# Mutating a minibinder against an ExbD/TolR family protein

The starting design is a 92-residue minibinder, and its target is an ExbD/TolR family protein from Burkholderiales, possibly just one domain of it. Every structure and every effect on binding described here is computed, and none has been measured.

Target sequence: PKANGAPTQTPKQPLRLGLDAEGTLYLGDERITAEELATRAAAAAKTDPTTEVQLRADVKVPYGRVAELIGQLQAAGLSRIGFITSTAAPSR

Starting design: GKIKTITPKETLINPTKKELEEALKKVFDYLKNENIKLLLPIFIDVIVKNGMKDQTFIFYGENETLELDIKRDGDKLKLNFILEYEEDDDDQ

Backbone model:
């Protein structure tokens, strides 16, 4: 997500979170631990509690892992959670 | 195609999990993107496990976006949906 050269204020960046089939968390391209995510999420919430988390989860991830992750984000103070589904589509 | 926006609203009184599912399913049935529809059971579980608190979920598909804003007001759970989708193009 790159900022355009628009004259408006730079929009805050969403937390681009990934969760692969192995359960590995990514923030953008960076592999992170759950503890690091909690720290980053709490910091983002203190700066702006309307910060969006954009989550992309592998289709093989169990429901419980996704639900737990969302609960952790909400406990950190983030209440806007987006799901990115376009590249995870099983077929068209 | 033309972009169309629908903004359904629903208020539930101390809903059961099944009542929540039925309310969400009405709007999810408008969706054509099967990947978003597959997320319905996950989000029902998340909403229930987190105590049906204030939260916003955004579902990003290729040609559809659904935003669900959930607000708790005492015994009432207020659901506000914003569904944007691309309509088939011949008729505008």
């Amino acid at each position: 997500p790159k900022a355009n050269g628009a004259p408006t204020q730079t929009p805050k960046q969403p937390l681009r979170l990934g969760l692969d089939a192995e359960g590995t968390l990514y923030l953008g391209d960076e592999r992170i631990t759950a503890e690091e995510l909690a720290t980053r999420a709490a910091a983002a919430a203190k700066t702006d509690p309307t910060t969006e988390v954009q989550l992309r989860a592998d289709v093989k991830v169990p429901y419980g892992r996704v639900a737990e992750l969302i609960g952790q984000l909400q406990a950190a103070g983030l209440s806007r959670i987006g799901f990115i589904t376009s590249t995870a589509a099983p077929s068209r | 195609g033309k972009i169309k926006t629908i903004t359904p609203k629903e208020t539930l009184i101390n809903p059961t999990k099944k009542e929540l599912e039925e309310a969400l399913k009405k709007v999810f049935d408008y969706l054509k993107n099967e990947n978003i529809k597959l997320l319905l059971p996950i989000f029902i579980d998340v909403i229930v496990k987190n105590g049906m608190k204030d939260q916003t979920f955004i579902f990003y598909g290729e040609n559809e976006t659904l935003e669900l804003d959930i607000k708790r007001d005492g015994d009432k759970l207020k659901l506000n949906f914003i569904l944007e989708y691309e309509e088939d193009d011949d008729d505008q």

The binder's third strand pairs with a target strand, with T56, I58 and Y60 making backbone hydrogen bonds along the target's S79 to T85. Beside it, the binder's second helix lies against the target's Y63, V66, A67, I70 and F83. Each mutant is built on the best design so far, the template, and compared with it. Mutations come in pairs, so their individual roles are inferences.

1. T56F and G61Q change strand 3 and the following loop. T56 pairs with the target's S79 and I81 and rests against its R80, while G61 grazes target T85. The mutant is a far poorer predicted binder. No reliable pose emerges, so there are no new contacts to read, though larger side chains might crowd either end of the paired strand.

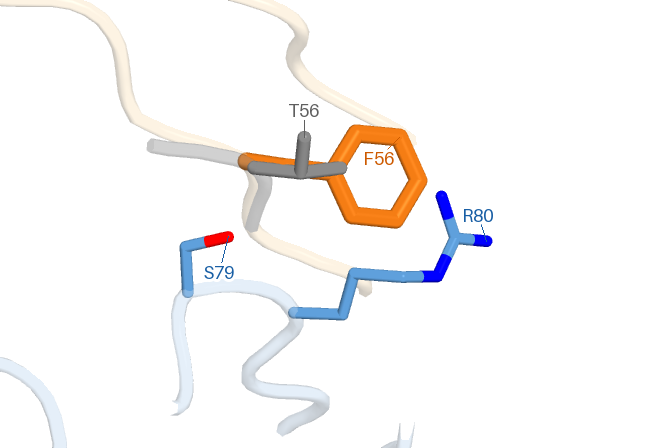
T56F near target S79 and R80, with the old side chain in gray, the new one in orange and target residues in blue. Only one of the repeated predictions is pictured each time, with dashes for its possible hydrogen bonds; the text counts only contacts that most of the models share.

2. F57I replaces a ring lying against target I81, and E62W replaces a loop residue touching target S86. Together they make a poorer predicted binder. I57 hardly reaches I81, while W62 finds the target's A89 and P90. Contacts near the target's tail may be a weak substitute for packing beside the strand.

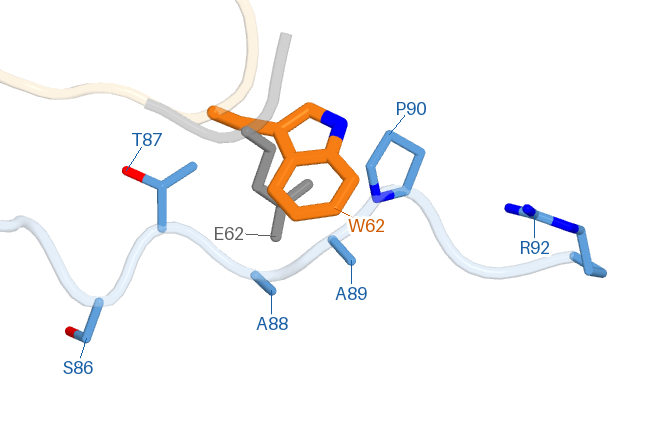
E62W with target S86 through P90 and R92.

3. F43S alters a helix residue that contacts target F83, and E67P alters the strand 4 residue that forms a salt bridge with target R80. This is a much poorer predicted binder, with no dependable pose. Either mutation could be responsible: serine gives up a large hydrophobic surface, and proline lacks both the charge and the backbone NH that strands use for pairing.

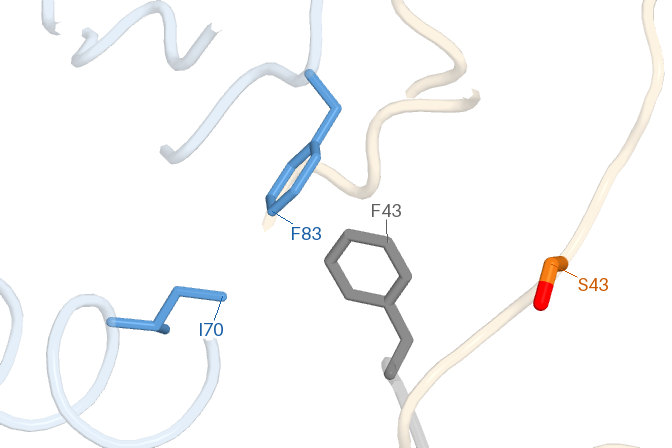
F43S, overlaid on the template's pose, with target I70 and F83.

4. Next come Y60S and E62L. Y60 hydrogen-bonds to target E52 and covers the target's G82, F83 and I84, and E62 touches target S86. The result is a far poorer predicted binder. S60 keeps the backbone bonds but loses the side-chain contacts, and L62 finds no lasting partner. Strand pairing alone seems insufficient here.

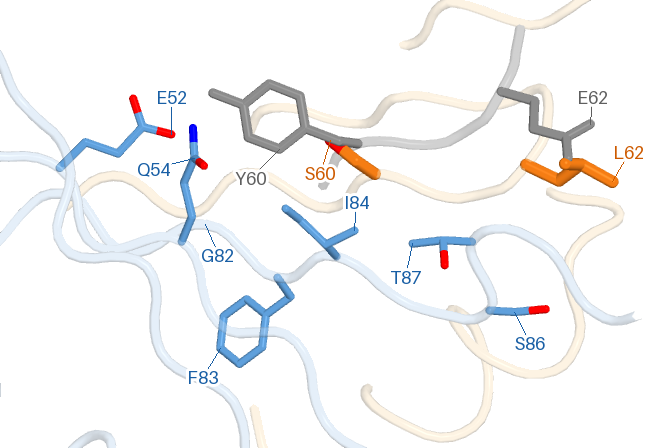
Y60S and E62L with target E52, Q54, G82 to I84, S86 and T87.

5. Q55N and I58V each shorten a side chain by one carbon. Q55 hydrogen-bonds to target Q74, and I58 lies against the target's E52 and G82. The mutant is about as good a predicted binder as the template, which stays. N55 still reaches Q74, and V58 keeps its backbone bonds while losing its packing. Valine's preference for strands may help it stand in.

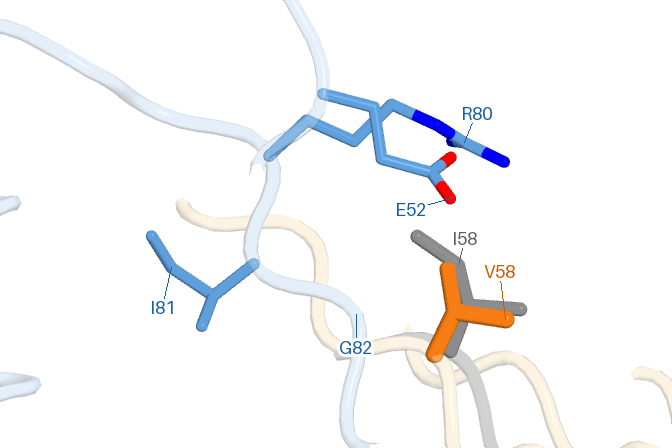
I58V with target E52, R80, I81 and G82.

6. N35G removes a side chain that hydrogen-bonds to the backbone of target T85, and Y60F removes the hydroxyl facing target E52. A poorer predicted binder results. G35 makes no steady contact, and F60 keeps the ring packing without the E52 bond. The drop is smaller than with Y60S and E62L, consistent with the ring being useful in itself.

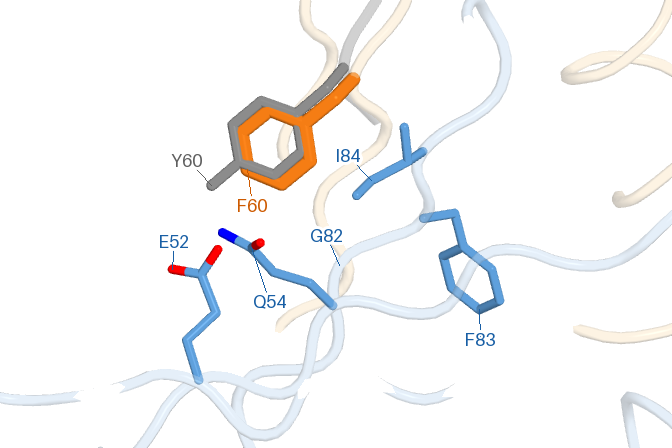
Y60F with target E52, Q54 and G82 to I84.

7. N50R changes a hydrogen-bond partner of target Q74, and I58T changes the residue over the target's E52 and G82. The pair gives a poorer predicted binder. R50 rests on target G71 instead, T58 keeps only its backbone bonds, and the binder's E67 loses its salt bridge. Valine shed the same packing harmlessly, so arginine or threonine's polarity is the likelier cause.

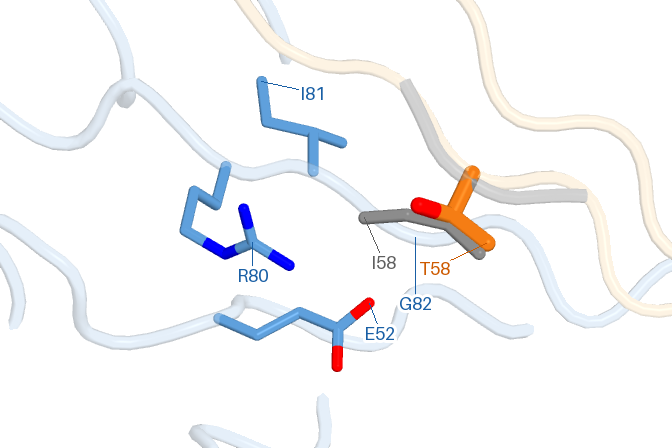
I58T with target E52, R80, I81 and G82.

8. L38N and N50Q both sit in helix 2, where L38 has no steady target contact and N50 bonds to target Q74. The mutant is neither a better nor a poorer predicted binder, and the template stays. N38 remains out of contact, and Q50 only brushes the target's G71 and Q74. The hydrogen bond from position 50 appears dispensable here.

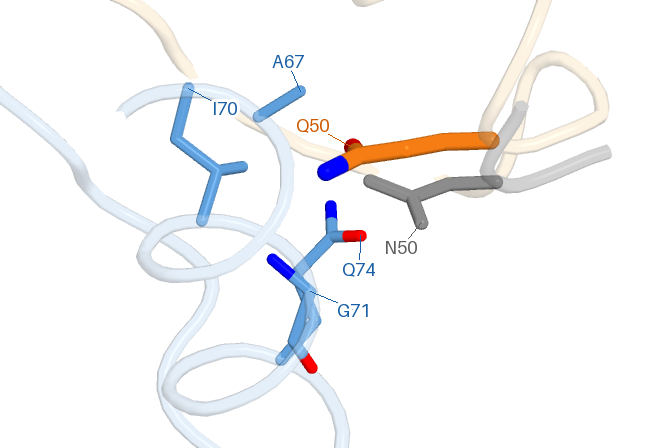
N50Q with target A67, I70, G71 and Q74.

9. N35E changes the residue bonded to the backbone of target T85, and F59L shrinks one lying on target F83. This mutant is a better predicted binder and becomes the template. E35 rests against the target's T85 and S86 and hydrogen-bonds to both the backbone and side chain of S86. The binder's N33 and E62 also reach target T87. L59 scarcely meets F83, so the added polar contacts are the more plausible source of the gain.

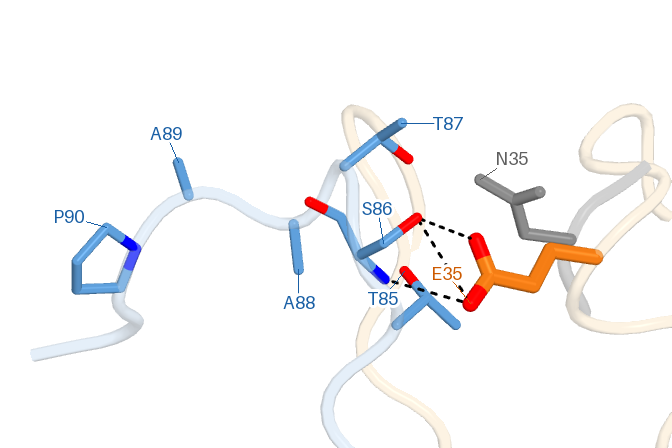
N35E with target T85 through P90.

10. L38E changes a helix residue that now grazes target Y63, and I70L changes a residue in the binder's strand 4 with no steady target contact. The outcome is a better predicted binder, and both mutations carry forward. E38 still only grazes Y63 and L70 stays off the target, so the contacts do not explain the gain.

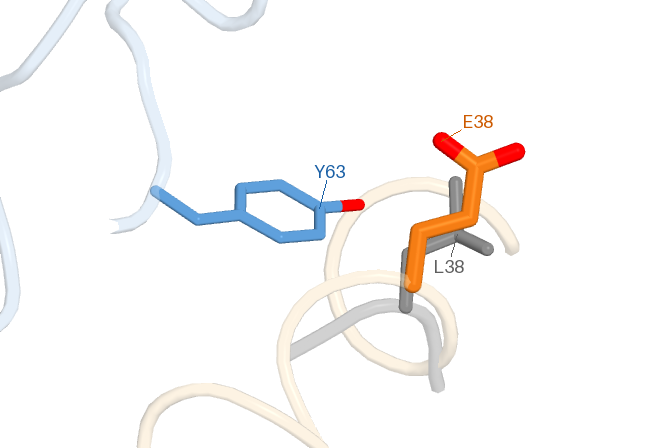
L38E beside target Y63.

11. N50Q returns, paired with L59N. N50 bonds to target Q74, and L59 lightly touches target F83. The mutant is a far poorer predicted binder. Q50 leans on Q74, N59 skims the target's F83 and T85, and the binder's N33, E35 and I36 lose contacts with target T85 or T87. N50Q was tolerated on an earlier template, which points toward the cost of a polar amide beside F83.

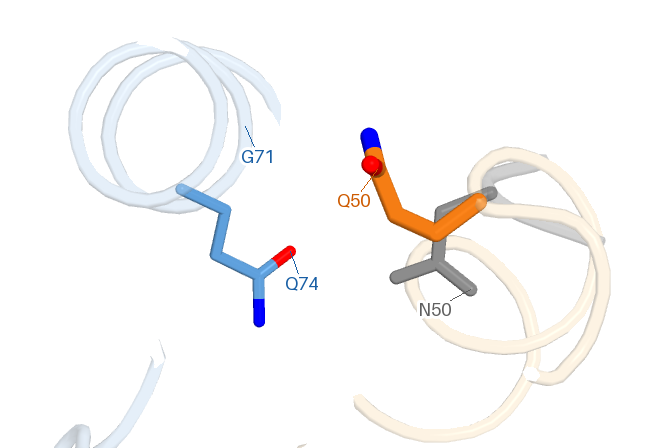
N50Q with target G71 and Q74.

12. E38I and Q55Y replace a light contact with target Y63 and a hydrogen-bond partner of target Q74. They yield a much poorer predicted binder. I38 still barely meets Y63, while Y55 bonds to Q74 and lies against target S79. Packing on target F83 increases, but the binder's N33, E35 and N50 each lose a hydrogen bond. The bulky ring may shift the binder at the expense of its polar contacts.

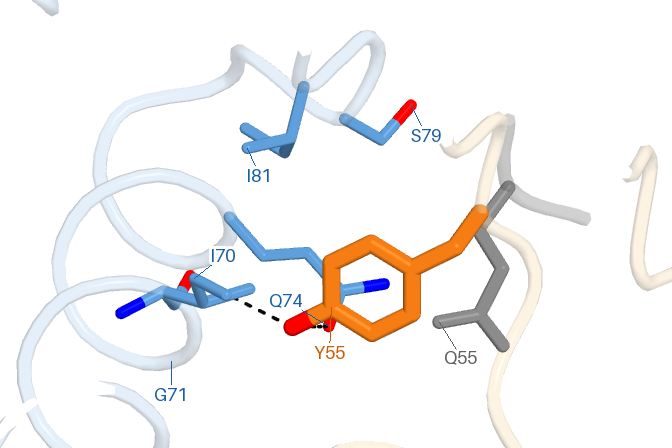
Q55Y with target I70, G71, Q74, S79 and I81.

13. E35I replaces the glutamate bonded to target S86, and V46L enlarges a residue against the target's A67 and I70. The template gives rise here to a poorer predicted binder. L46 keeps both neighbours, but I35 has no lasting contact and the binder's N33 lets go of target T87. An isoleucine side chain cannot hydrogen-bond, which probably accounts for some of the loss.

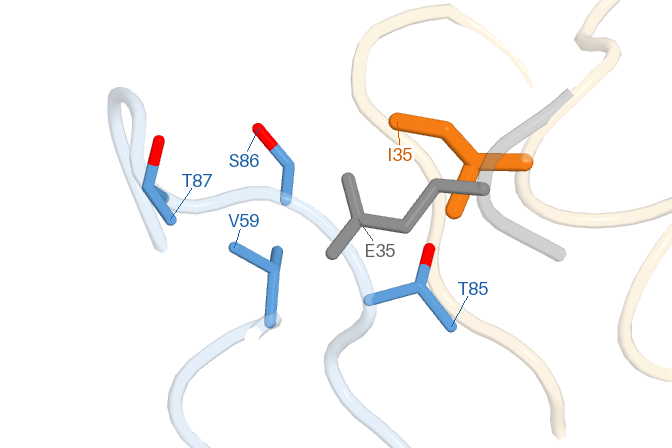
E35I with target V59, T85, S86 and T87.

14. D45L and L59F alter residues that lightly touch target A67 and target F83, respectively. This combination is a poorer predicted binder. L45 settles against the target's Y63 and A67, but the binder's I42 loses A67, and F59 only skims F83. The new leucine may displace existing packing more than it adds any.

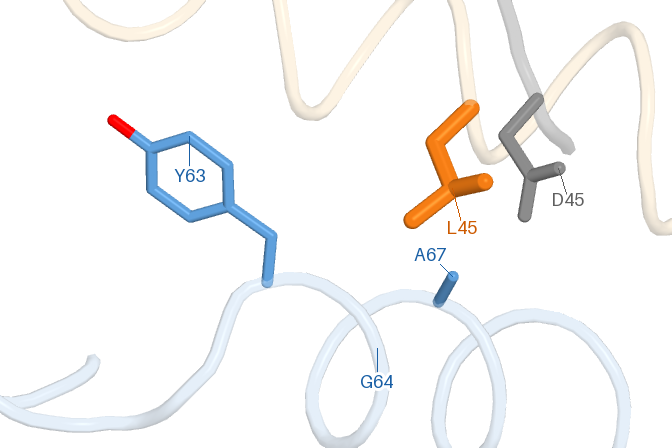
D45L with target Y63, G64 and A67.

15. L39Q changes a helix residue against target F83, and G61P changes the loop glycine near the target's T85 and A88. The mutant is a far poorer predicted binder and has no trustworthy pose. Glutamine brings polarity into a hydrophobic patch, and proline restricts the backbone. Both mutants that replace G61 lose their pose, though each carries a second possible cause.

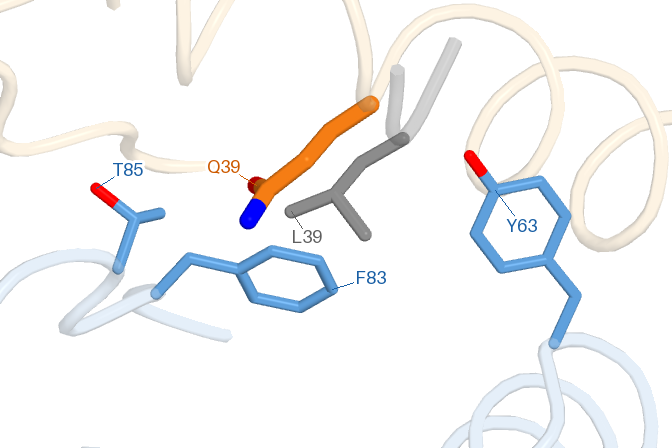
L39Q with target Y63, F83 and T85.

16. I47A trims a helix residue with no steady target contact, and L59F again replaces the leucine grazing target F83. The pair makes a better predicted binder, which becomes the template. F59 now sits against F83 and A47 brushes target Q74. The binder's E38 and L39 pack against target Y63 and its N33 bonds to target T85, although I42 loses some packing. Since L59F fared differently with D45L, its partner seems to matter, and alanine may let the helix settle differently.

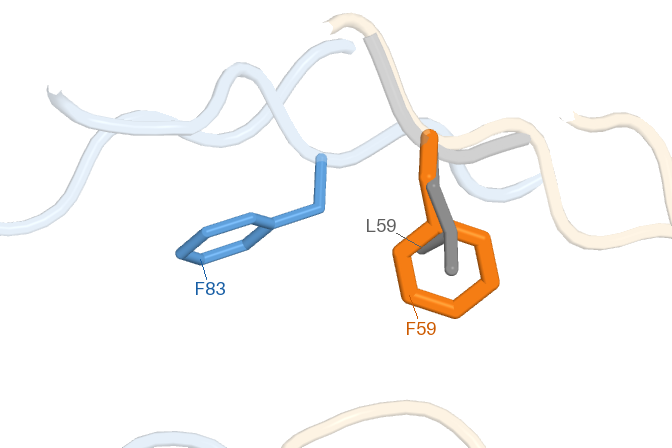
L59F beside target F83.

17. E35R and E38A remove two glutamates, which hydrogen-bond to target S86 and, in this template, target Y63. What results is a far poorer predicted binder. R35 keeps only its contact with target T85, A38 hardly reaches Y63, and the binder's N33 loses both of its bonds. Neither new side chain can accept a hydrogen bond, a likely reason for the drop.

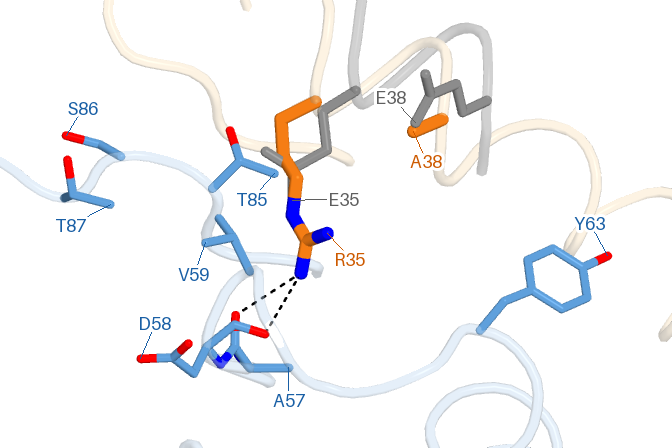
E35R and E38A with target A57 to V59, Y63 and T85 to T87.

18. F43W and A47M enlarge two helix residues. F43 contacts the target's V66, I70 and F83, and A47 brushes target Q74. The mutant is a much poorer predicted binder. W43 loses V66, M47 makes no steady contact, and the binder's N33, M52 and Q55 each give up an interaction. The extra bulk may keep the helix from seating well.

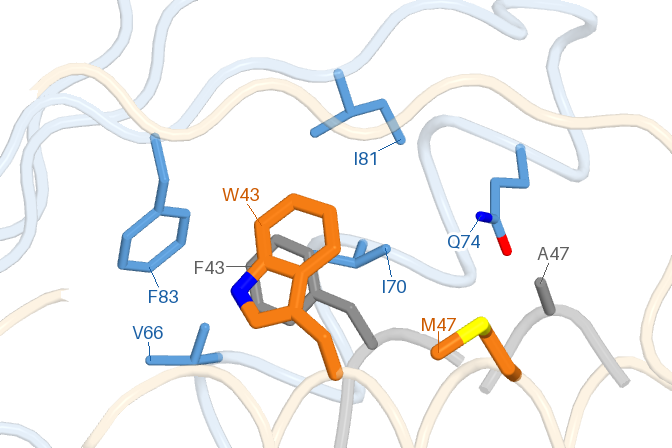
F43W and A47M with target V66, I70, Q74, I81 and F83.

19. L39M changes a residue against the target's Y63 and F83, and V46T changes one against its A67 and I70. The mutant is a comparable predicted binder, so the template stays. M39 adds target V66, and T46 keeps its packing while bonding to target Q74, but the binder's F57 loses target I70. These small gains and losses may cancel.

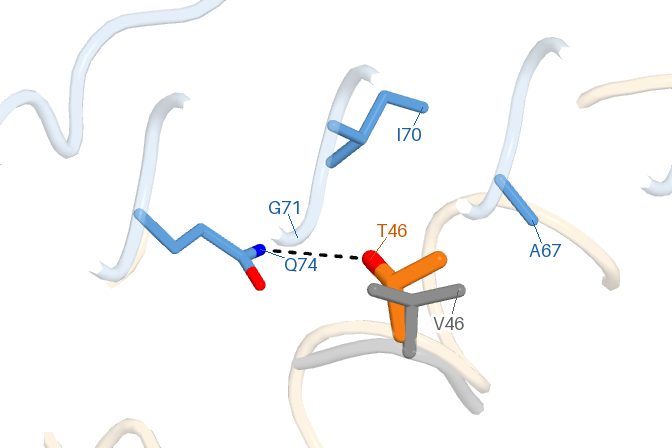
V46T with target A67, I70, G71 and Q74.

The best design is mutant 16, a far better predicted binder than the start, with a confidently modelled interface. It carries N35E, L38E, I47A and I70L, with position 59 back to phenylalanine.

Final design: GKIKTITPKETLINPTKKELEEALKKVFDYLKNEEIKELLPIFIDVAVKNGMKDQTFIFYGENETLELDLKRDGDKLKLNFILEYEEDDDDQ

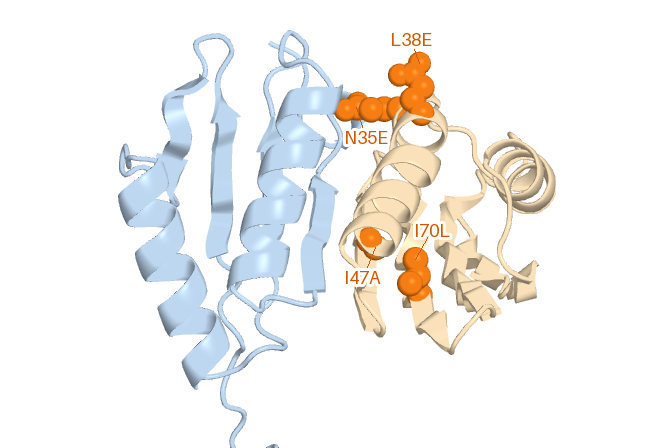
The final complex, with the target in pale blue, the binder in pale orange and the side chains that differ from the start as orange spheres.

For this target, the predictions favor a binder strand that pairs with target S79 to T85 through T56, I58 and Y60. Binder position 58 accepts isoleucine or valine, and position 60 does best as tyrosine, with a ring for packing and a hydroxyl for target E52. The target's hydrophobic patch of Y63, V66, I70, I81 and F83 is well covered by the binder's L39, I42, F43, V46, F57 and F59, with methionine tolerated at 39 and threonine at 46.

Around that patch, the predictions favor polar binder residues: glutamate at 35 for target S86, glutamate at 38 for target Y63, and amides at 50 and 55 near target Q74. Small residues at binder positions 47 and 61 look safest. With the caution that every mutation had a partner, the changes to avoid are polar side chains at 39, 43 or 59, larger rings at 43, 55 or 56, proline at 61 or 67, and the loss of hydrogen bonding from 35 or 60.